Mutations in an antibody Fv against Emiliania huxleyi peptidylprolyl isomerase

The target is a peptidylprolyl isomerase from Emiliania huxleyi: EGDGKTFPSHGDALTVHYTGRLAKSDEVFDNSRERAPFSFTLGAGTVIRGWELGVASMSLGQRATLSISAEAAYGRKGCDQRGNASGTGFIPPNAALIFDVELLDIN

The starting Fv, with VH and VL each numbered sequentially: VH: EVHLQQSGPELVKPGASVKMSCKTSGYDLLDNAIHWMKQSHGKSLEWIGGILPFNGETTYNQKFKVRATLTVGRSSSTAYMDLRSLTSEDSAVYYCVRLGIGPLGAFDVWGAGTTVTVSS VL: DIVLTQSPGSLTVSLGQRATISCRASESVKNASGNLLHWYQQKPGQSPKLLIYRVSNLEFGIPARFNGSGSGTDFALTINPVEADDVATYFCQQNLGLKYTFGGGTKLEIK

In silico complex, binder last:
């Protein structure tokens, strides 16, 4: 599906579309296609480690499903926008996540 | 509550090395990058480098790359910075700082700083 | 490296007035997710504290009298009304890519 040739390197600016859902309930918690593409720098640590690992293995134009364990996502805390002590955040504690990710651009 | 506990002040002679610690609590060390900043008296902040604890990957400001080493002790939930070949210009407060993930994407939790004084 | 230039270097205002602090970047700090420009407050004797992230989003617990604005290369922090507790140095910071730079700081004083 992707070009099989162009892969991200540490420091590249990556642009994706994604849909994220809770693995257990299949409930969608976020969808970039309702907003705008999302961009991040590979290796910066601004995304969960499941994305650091998973998106780095995708080639340009690839659309993939990433199954991310709770440990490689938000872990025992979950997510409440702040990554703080609130267990009632956007993503519950110990949640495995499934992302449909499309790698749109590598700069 | 998220907290970064930094090691105490260091008084050292030129040419020495110091290894500073930053013990994390209230969150999983593996979730966030840890960065280190230098602030000389009365001056702005200068980025030294950052580390991703989950895989040990580091990125350094070129100015510090030869002399600074960032590591983590996963079992102790502690990040470390080893700074070598100190001169009087290294006298400063050194902060460890957590980088927020997701929509935050900014330095959201700061340690209280470790003061390093280099005197002849 | 992207250089952030703050002005003024220091600012003295009366209680209740508006304070505006400028931050100009040597090149755009924008990507598809927005402008990656943040503001920090450092009160005397304390470590810096995150105030505003990605231009205009207030950090938890920061009062609404702090407001951020700007796009591309030109950004501002506005404090209105200024209170005694706001005596501090304010820094802008960018993190586009893996190299992080700070502005030189603006010291706010109350007359």
């Amino acid at each position: 599906e992707g070009d099989g040739k162009t892969f991200p390197s540490h420091g590249d600016a990556l642009t994706v579309h994604y849909t994220g859902r809770l693995a257990k309930s299949d409930e969608v918690f976020d969808n970039s296609r309702e907003r705008a593409p999302f961009s991040f720098t590979l290796g910066a640590g601004t995304v969960i480690r499941g994305w650091e690992l998973g998106v780095a293995s995708m080639s340009l134009g690839q659309r993939a499903t990433l199954s991310i364990s709770a440990e490689a996502a938000y872990g025992r805390k979950g997510c409440d926008q702040r990554g703080n002590a609130s267990g009632t955040g956007f993503i519950p504690p110990n949640a495995a996540l499934i992302f449909d990710v499309e790698l749109l651009d590598i700069n | 509550e998220v907290h970064l506990q930094q090691s105490g002040p260091e008084l050292v002679k030129p040419g020495a090395s110091v290894k500073m610690s930053c013990k994390t609590s209230g969150y999983d060390l593996l979730d966030n990058a840890i960065h280190w900043m230098k602030q000389s008296h009365g001056k702005s902040l200068e980025w030294i480098g950052g580390i991703l604890p989950f895989n040990g990957e580091t990125t350094y400001n070129q100015k510090f790359k030869v002399r600074a080493t960032l590591t983590v002790g996963r079992s102790s939930s502690t990040a470390y910075m080893d700074l070598r070949s100190l001169t009087s210009e290294d006298s400063a407060v050194y902060y460890c700082v957590r980088l927020g993930i997701g929509p935050l994407g900014a330095f959201d939790v700061w340690g209280a700083g470790t003061t390093v004084t280099v005197s002849s | 490296d992207i250089v952030l230039t703050q002005s003024p270097g220091s600012l003295t205002v009366s209680l209740g007035q508006r304070a505006t602090i400028s931050c100009r970047a040597s090149e755009s700090v924008k990507n598809a997710s927005g402008n990656l420009l943040h503001w920090y407050q450092q009160k005397p004797g304390q470590s810096p504290k995150l105030l505003i992230y990605r231009v205009s989003n207030l950090e938890f617990g920061i009062p609404a009298r702090f407001n951020g604005s700007g796009s591309g290369t030109d950004f501002a922090l506005t404090i209105n009304p200024v209170e005694a507790d706001d005596v501090a140095t304010y820094f802008c910071q960018q993190n586009l890519g893996l190299k992080y730079t700070f502005g030189g700081g603006t010291k706010l004083e109350i007359k």

All structures and binding effects described here are predicted by computation, and none has been measured in a laboratory.

Round 1 puts leucine in place of VH Thr59, and the modelled interaction gets weaker. This CDR-H2 threonine hydrogen-bonds to target His10, which a leucine side chain cannot do. Losing that bond is a plausible cause, though the variant cannot be placed reliably on the target. The starting Fv remains the working design.

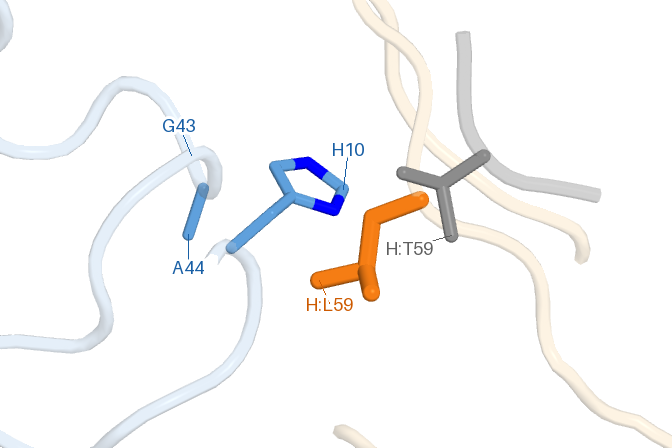
Leucine in place of VH Thr59 near target His10, with the old side chain gray, the new one orange and target residues blue. Throughout, dashed lines are the polar contacts of just the one model drawn; only those that persist from model to model count as bonds in the text.

Round 2 tries serine in place of VL Ala32 and scores about level with the working design. The CDR-L1 alanine only grazes target Thr15, Pro37 and Ser39. Serine adds a hydrogen bond to target Ser39, and VH Pro103 meets target Gln81. The new bond may only repay the cost of displacing water, and alanine stays.

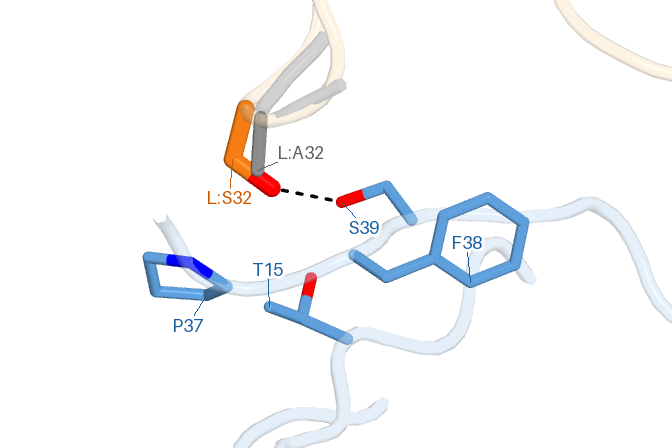
Serine in place of VL Ala32, beside target Thr15, Pro37 and Ser39.

Round 3 combines histidine in place of VL Ser33 with tyrosine in place of VL Leu98, a pair expected to reduce affinity. Ser33 lies against target Phe38 and Ser39 and bonds to the latter's backbone, while Leu98 covers target His10, Gly11, Thr41 and Ala44. Either ring might crowd its site, but the new contacts are uncertain. Neither is kept.

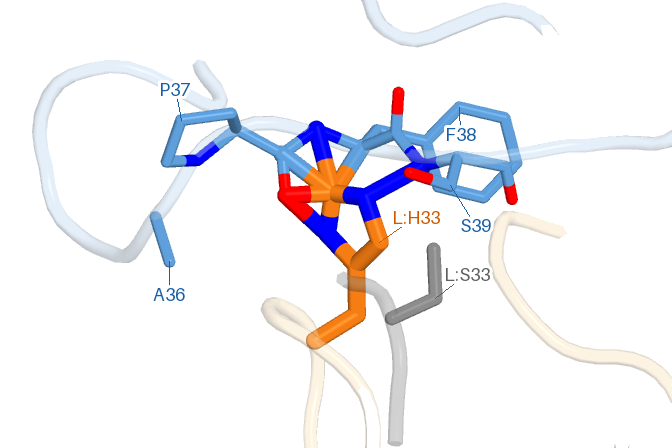
Histidine in place of VL Ser33, beside target Pro37, Phe38 and Ser39.

In round 4, serine in place of VH Gly26 and phenylalanine in place of VH Asp28 together score below the working design and are dropped. In CDR-H1, Gly26 brushes target Lys77 and Asp28 has no lasting partner. The variant has no dependable bound structure, and these sparse contacts do not explain the loss.

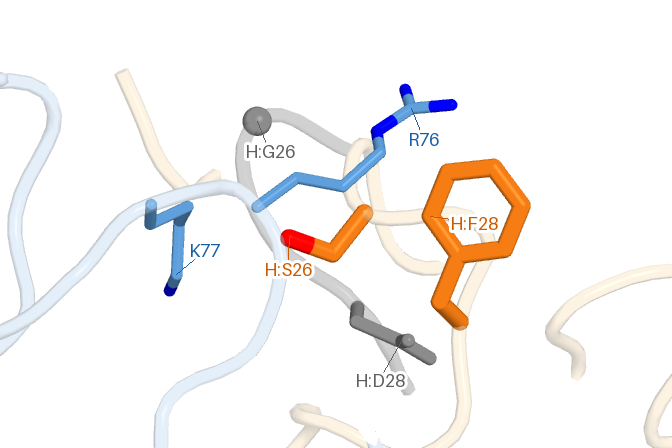
Serine in place of VH Gly26 and phenylalanine in place of VH Asp28, overlaid on the earlier pose near target Arg76 and Lys77.

Round 5 puts threonine in place of VH Leu52 and weakens the modelled interaction. Leucine rests on target Gly43, where the lack of a side chain exposes the backbone. The shorter, more polar threonine may cover this surface less well, although its placement is unresolved. Leucine stays.

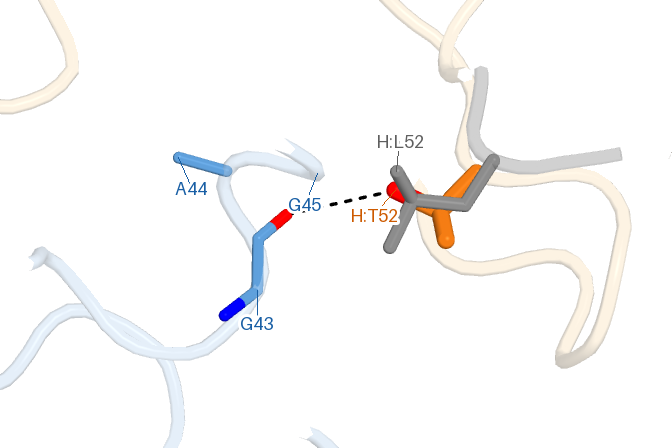
Threonine in place of VH Leu52, facing target Gly43, Ala44 and Gly45.

Round 6, with proline in place of VH Thr58 and arginine in place of VH Thr59, scores below the working design. Thr58 skims target His10 and Thr59 hydrogen-bonds to it. No clear binding mode emerges afterwards, so a proline-distorted backbone and a lost bond are both possible causes. The threonines remain.

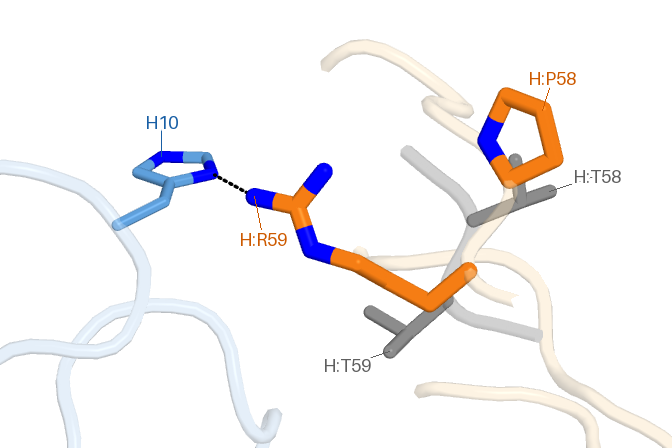
Proline in place of VH Thr58 and arginine in place of VH Thr59, near target His10.

Round 7 introduces leucine in place of VH Asp28 and glutamine in place of VH Gly100, and predicted affinity falls. Asp28 has no regular contact, and Gly100 only just reaches target Thr46. CDR-H3 may need glycine's flexibility here, but the variant's geometry is uncertain and the effects cannot be separated. Both are discarded.

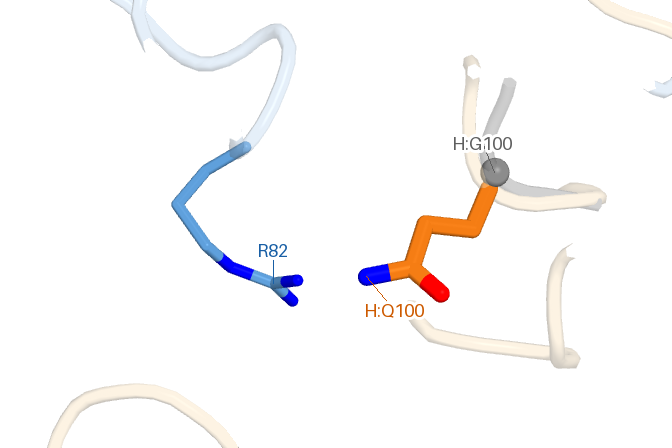
Glutamine in place of VH Gly100, overlaid on the earlier pose near target Arg82.

With isoleucine in place of VH Phe54 and valine in place of VH Leu104, round 8 gives a weaker modelled interaction. The phenylalanine ring spans target Arg49, Glu52 and Leu53 on a helix, and Leu104 leans on target Arg82. Both replacements are smaller and may bury less surface, though no reliable structure confirms this. The working design is unchanged.

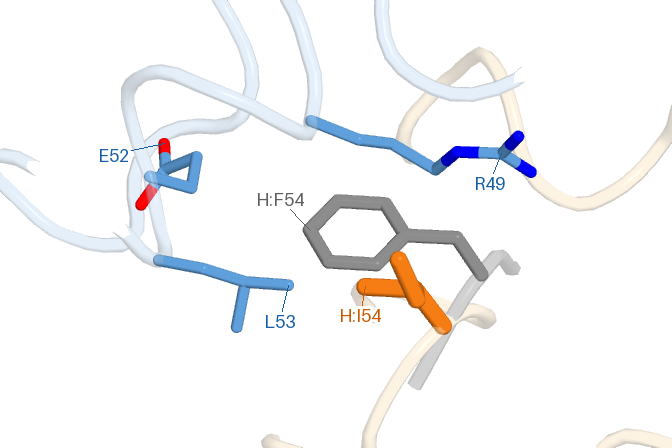
Isoleucine in place of VH Phe54, facing target Arg49, Glu52 and Leu53.

Round 9 pairs isoleucine in place of VH Glu57 with glutamine in place of VH Gly105, and the modelled interaction gets stronger. Position 57 trades its hydrogen bond and packing with target His10 for a faint touch, while glutamine settles against target Thr46, which glycine hardly reached. Packing against target Ser39 also shifts from VL Ser33 to VL Ala32. Better coverage of target Thr46 may outweigh the lost bond, but neither mutation is tested alone. Both enter the working design.

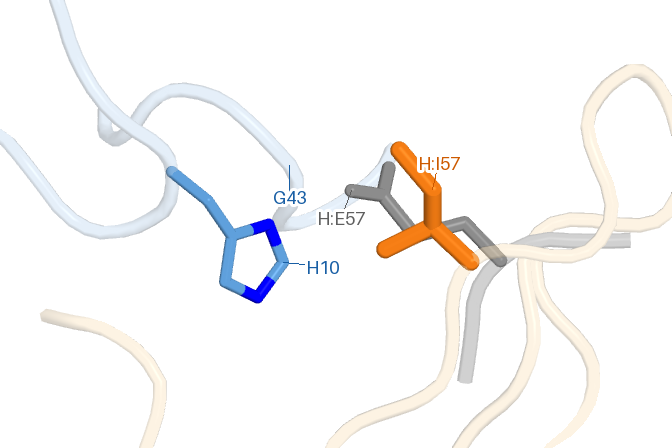
Isoleucine in place of VH Glu57, near target His10 and Gly43.

Round 10 tries isoleucine in place of VH Leu52 and scores below the new working design. Leucine's contact with target Gly43 gives way to an uncertain arrangement. Since the two side chains match in size and are both hydrophobic, branching next to the backbone, shared with threonine, may be the difficulty. Leucine is retained.

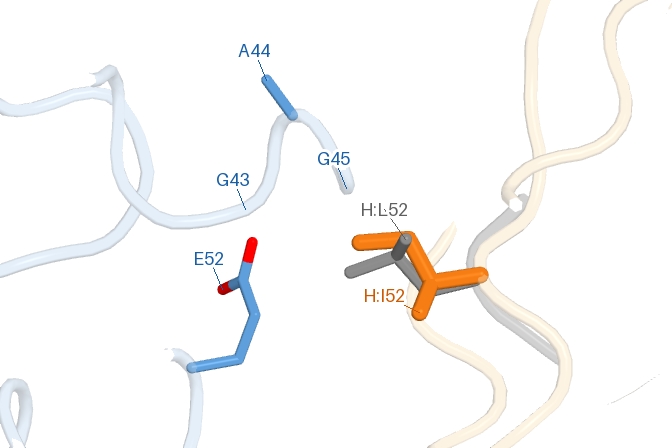
Isoleucine in place of VH Leu52, facing target Gly43, Gly45 and Glu52.

Lysine in place of VH Leu52, in round 11, is expected to reduce affinity sharply and is not kept. Where the lysine sits is unclear, but putting a charge where leucine covers target Gly43 could be costly. All three replacements suggest that this site needs both leucine's shape and its nonpolar character.

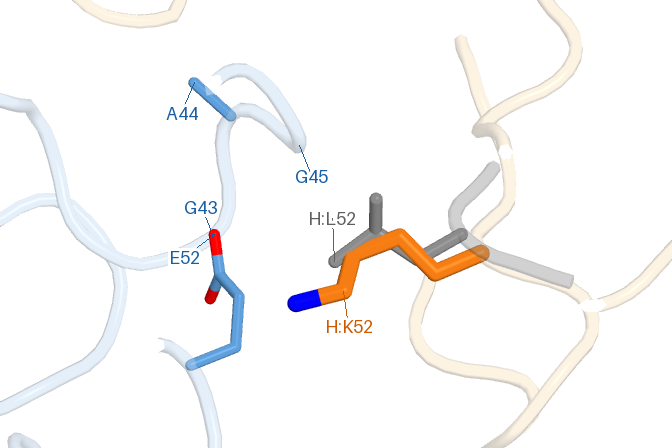
Lysine in place of VH Leu52, facing target Gly43, Gly45 and Glu52.

Round 12 puts tyrosine in place of VH Leu99 and scores far below the working design. Leucine, at the base of CDR-H3, lies against target Thr46. The variant cannot be positioned with confidence, perhaps because the larger, rigid ring disturbs the loop. Leucine stays.

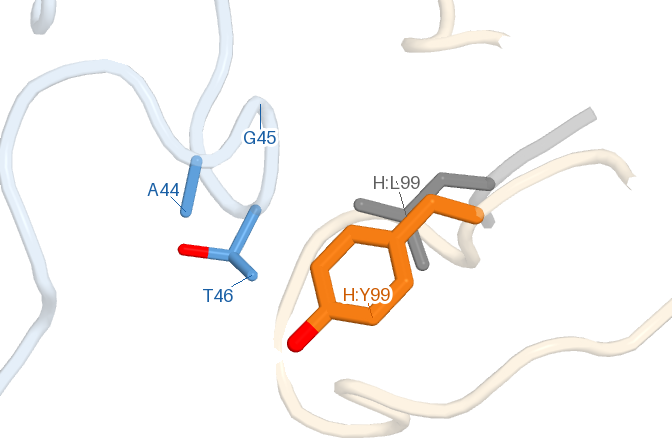
Tyrosine in place of VH Leu99, beside target Ala44, Gly45 and Thr46.

Round 13 puts arginine in place of VH Gly102, and the modelled interaction gets much stronger. Glycine offers only a backbone-to-backbone hydrogen bond with target Thr46. Arginine keeps it, forms a salt bridge with target Asp30, hydrogen-bonds to target Tyr18 and lies against that ring and target Phe38. Its backbone also bonds to target Tyr74. An acid flanked by aromatic rings suits arginine's flat, positively charged tip. This apparently outweighs the nearby positive charge of target Arg35 and the loss of packing by VH Leu99 on target Thr46 and VL Ala32 on target Ser39. The arginine is carried forward.

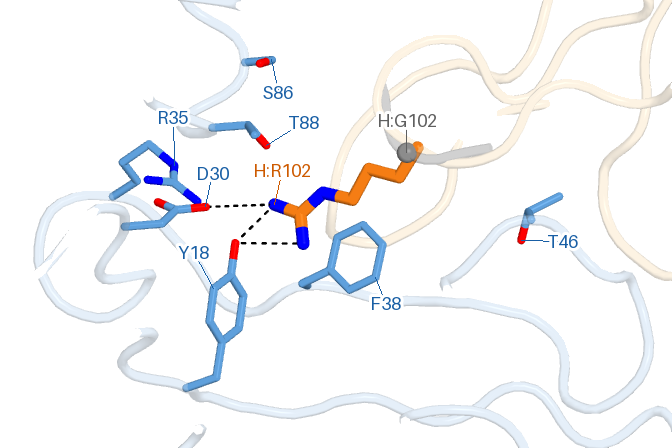
Arginine in place of VH Gly102, among target Tyr18, Asp30, Arg35, Phe38 and Thr46.

Round 14 combines methionine in place of VH Ile101 with phenylalanine in place of VL Leu98 and is expected to reduce affinity. Methionine keeps isoleucine's contacts with target Thr46, Val47 and Ile48 but loses target Tyr74, while phenylalanine adds target Gly43 to leucine's footprint. VH Arg102 also loses its bond to target Tyr74, and VH Pro103 leaves target Gln81, though VH Gly26 bonds to target Lys77 and VH Leu99 regains target Thr46. A looser hold on target Tyr74 may be responsible, but neither mutation can be blamed alone. Both are dropped.

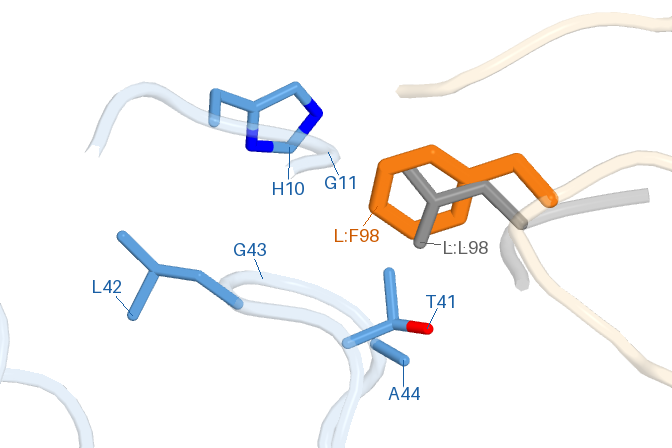
Phenylalanine in place of VL Leu98, near target His10, Gly11, Thr41, Gly43 and Ala44.

In round 15, tryptophan in place of VH Leu30 leaves predicted affinity essentially unchanged. Both side chains rest against target Arg49, and the larger ring finds no additional partner. The working design keeps leucine.

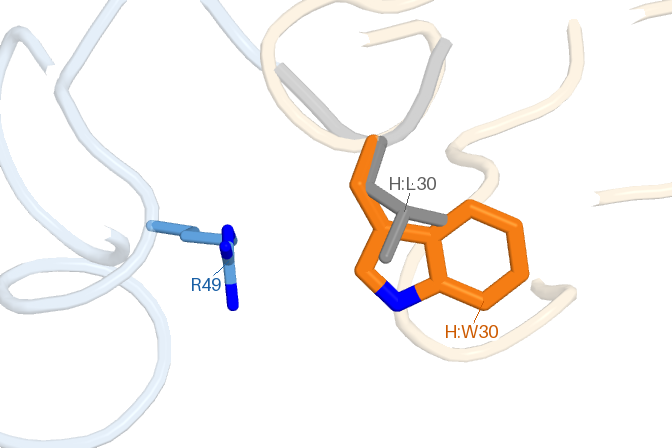
Tryptophan in place of VH Leu30, beside target Arg49.

Round 16, with serine in place of VH Asp31 and isoleucine in place of VL Ala32, scores above the working design. VH position 31 gives up a salt bridge to target Arg49 and now only grazes target Glu71. Isoleucine fits against target Pro37 and Ser39, which alanine scarcely reached. Nonpolar bulk beside the proline is a plausible benefit, given that serine there made little difference in round 2, but the pair leaves the credit undecided. Both are adopted.

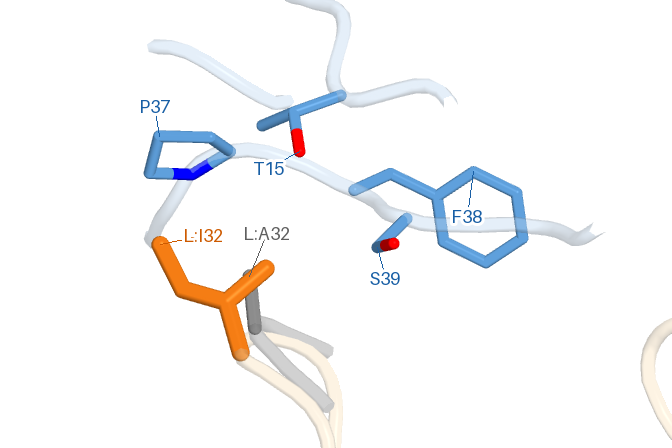
Isoleucine in place of VL Ala32, beside target Thr15, Pro37 and Ser39.

Round 17 introduces serine in place of VH Ile57 and arginine in place of VL Ser33, and the modelled interaction gets much weaker. Ile57 has only a glancing contact with target His10, whereas Ser33 touches target Phe38 and bonds to the backbone of target Ser39. Arginine may be too large so close to that strand, as histidine may have been, but the new contacts are unresolved and position 57 could contribute. Neither is kept.

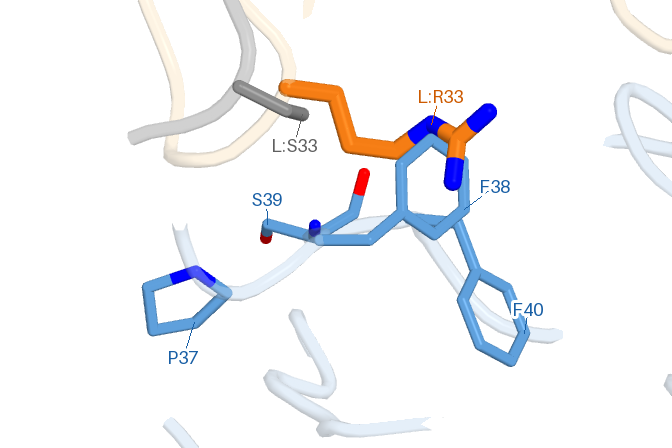
Arginine in place of VL Ser33, overlaid on the earlier pose near target Pro37, Phe38, Ser39 and Phe40.

The best design overall comes from round 16 and carries VH Ser31, Ile57, Arg102 and Gln105 with VL Ile32. It scores far above the starting Fv, and its interface is predicted with confidence.

Its sequence: VH: EVHLQQSGPELVKPGASVKMSCKTSGYDLLSNAIHWMKQSHGKSLEWIGGILPFNGITTYNQKFKVRATLTVGRSSSTAYMDLRSLTSEDSAVYYCVRLGIRPLQAFDVWGAGTTVTVSS VL: DIVLTQSPGSLTVSLGQRATISCRASESVKNISGNLLHWYQQKPGQSPKLLIYRVSNLEFGIPARFNGSGSGTDFALTINPVEADDVATYFCQQNLGLKYTFGGGTKLEIK

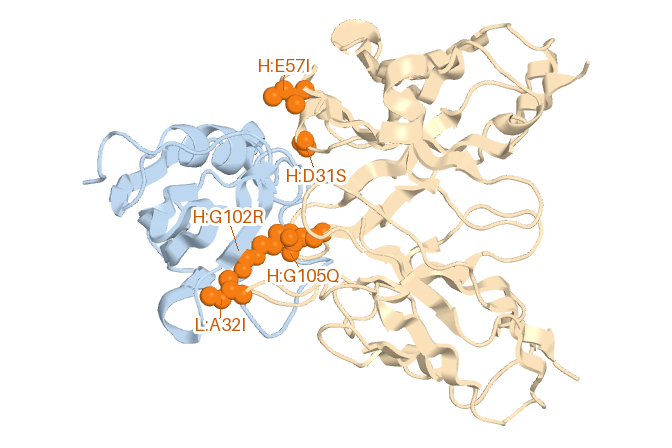
The final complex, with the target pale blue, the Fv pale orange and side chains that differ from the start as orange spheres.

The predictions favor a binder whose CDR-H3 follows the target loop around Thr46 and places an arginine among target Tyr18, Asp30 and Phe38. VH Arg102 is the only improvement traced to a single mutation. Beside it, hydrophobic VH Ile101 covers target Thr46 to Ile48 and Tyr74, and VH Gln105 reaches target Thr46.

Around that center, the favored design has leucine at VH 52 over target Gly43, an aromatic ring at VH 54 on the target helix, and a hydroxyl at VH 59 for target His10. Target Arg49 meets VH Leu30 and, in the final model, forms a salt bridge with VH Asp28. On the light chain, VL Asn31, nonpolar Ile32 and small, hydrogen-bonding Ser33 line target Pro37 to Ser39, while VL Leu98 covers the patch around target His10 and Thr41.

The predictions argue against charge or branching next to the backbone at VH 52, tyrosine at VH 99 and leucine at VH 59. Less directly, because they come from paired mutations, they also discourage bulky residues at VL 33, aromatic rings at VL 98 and hydrophobic replacements for VH Asp28.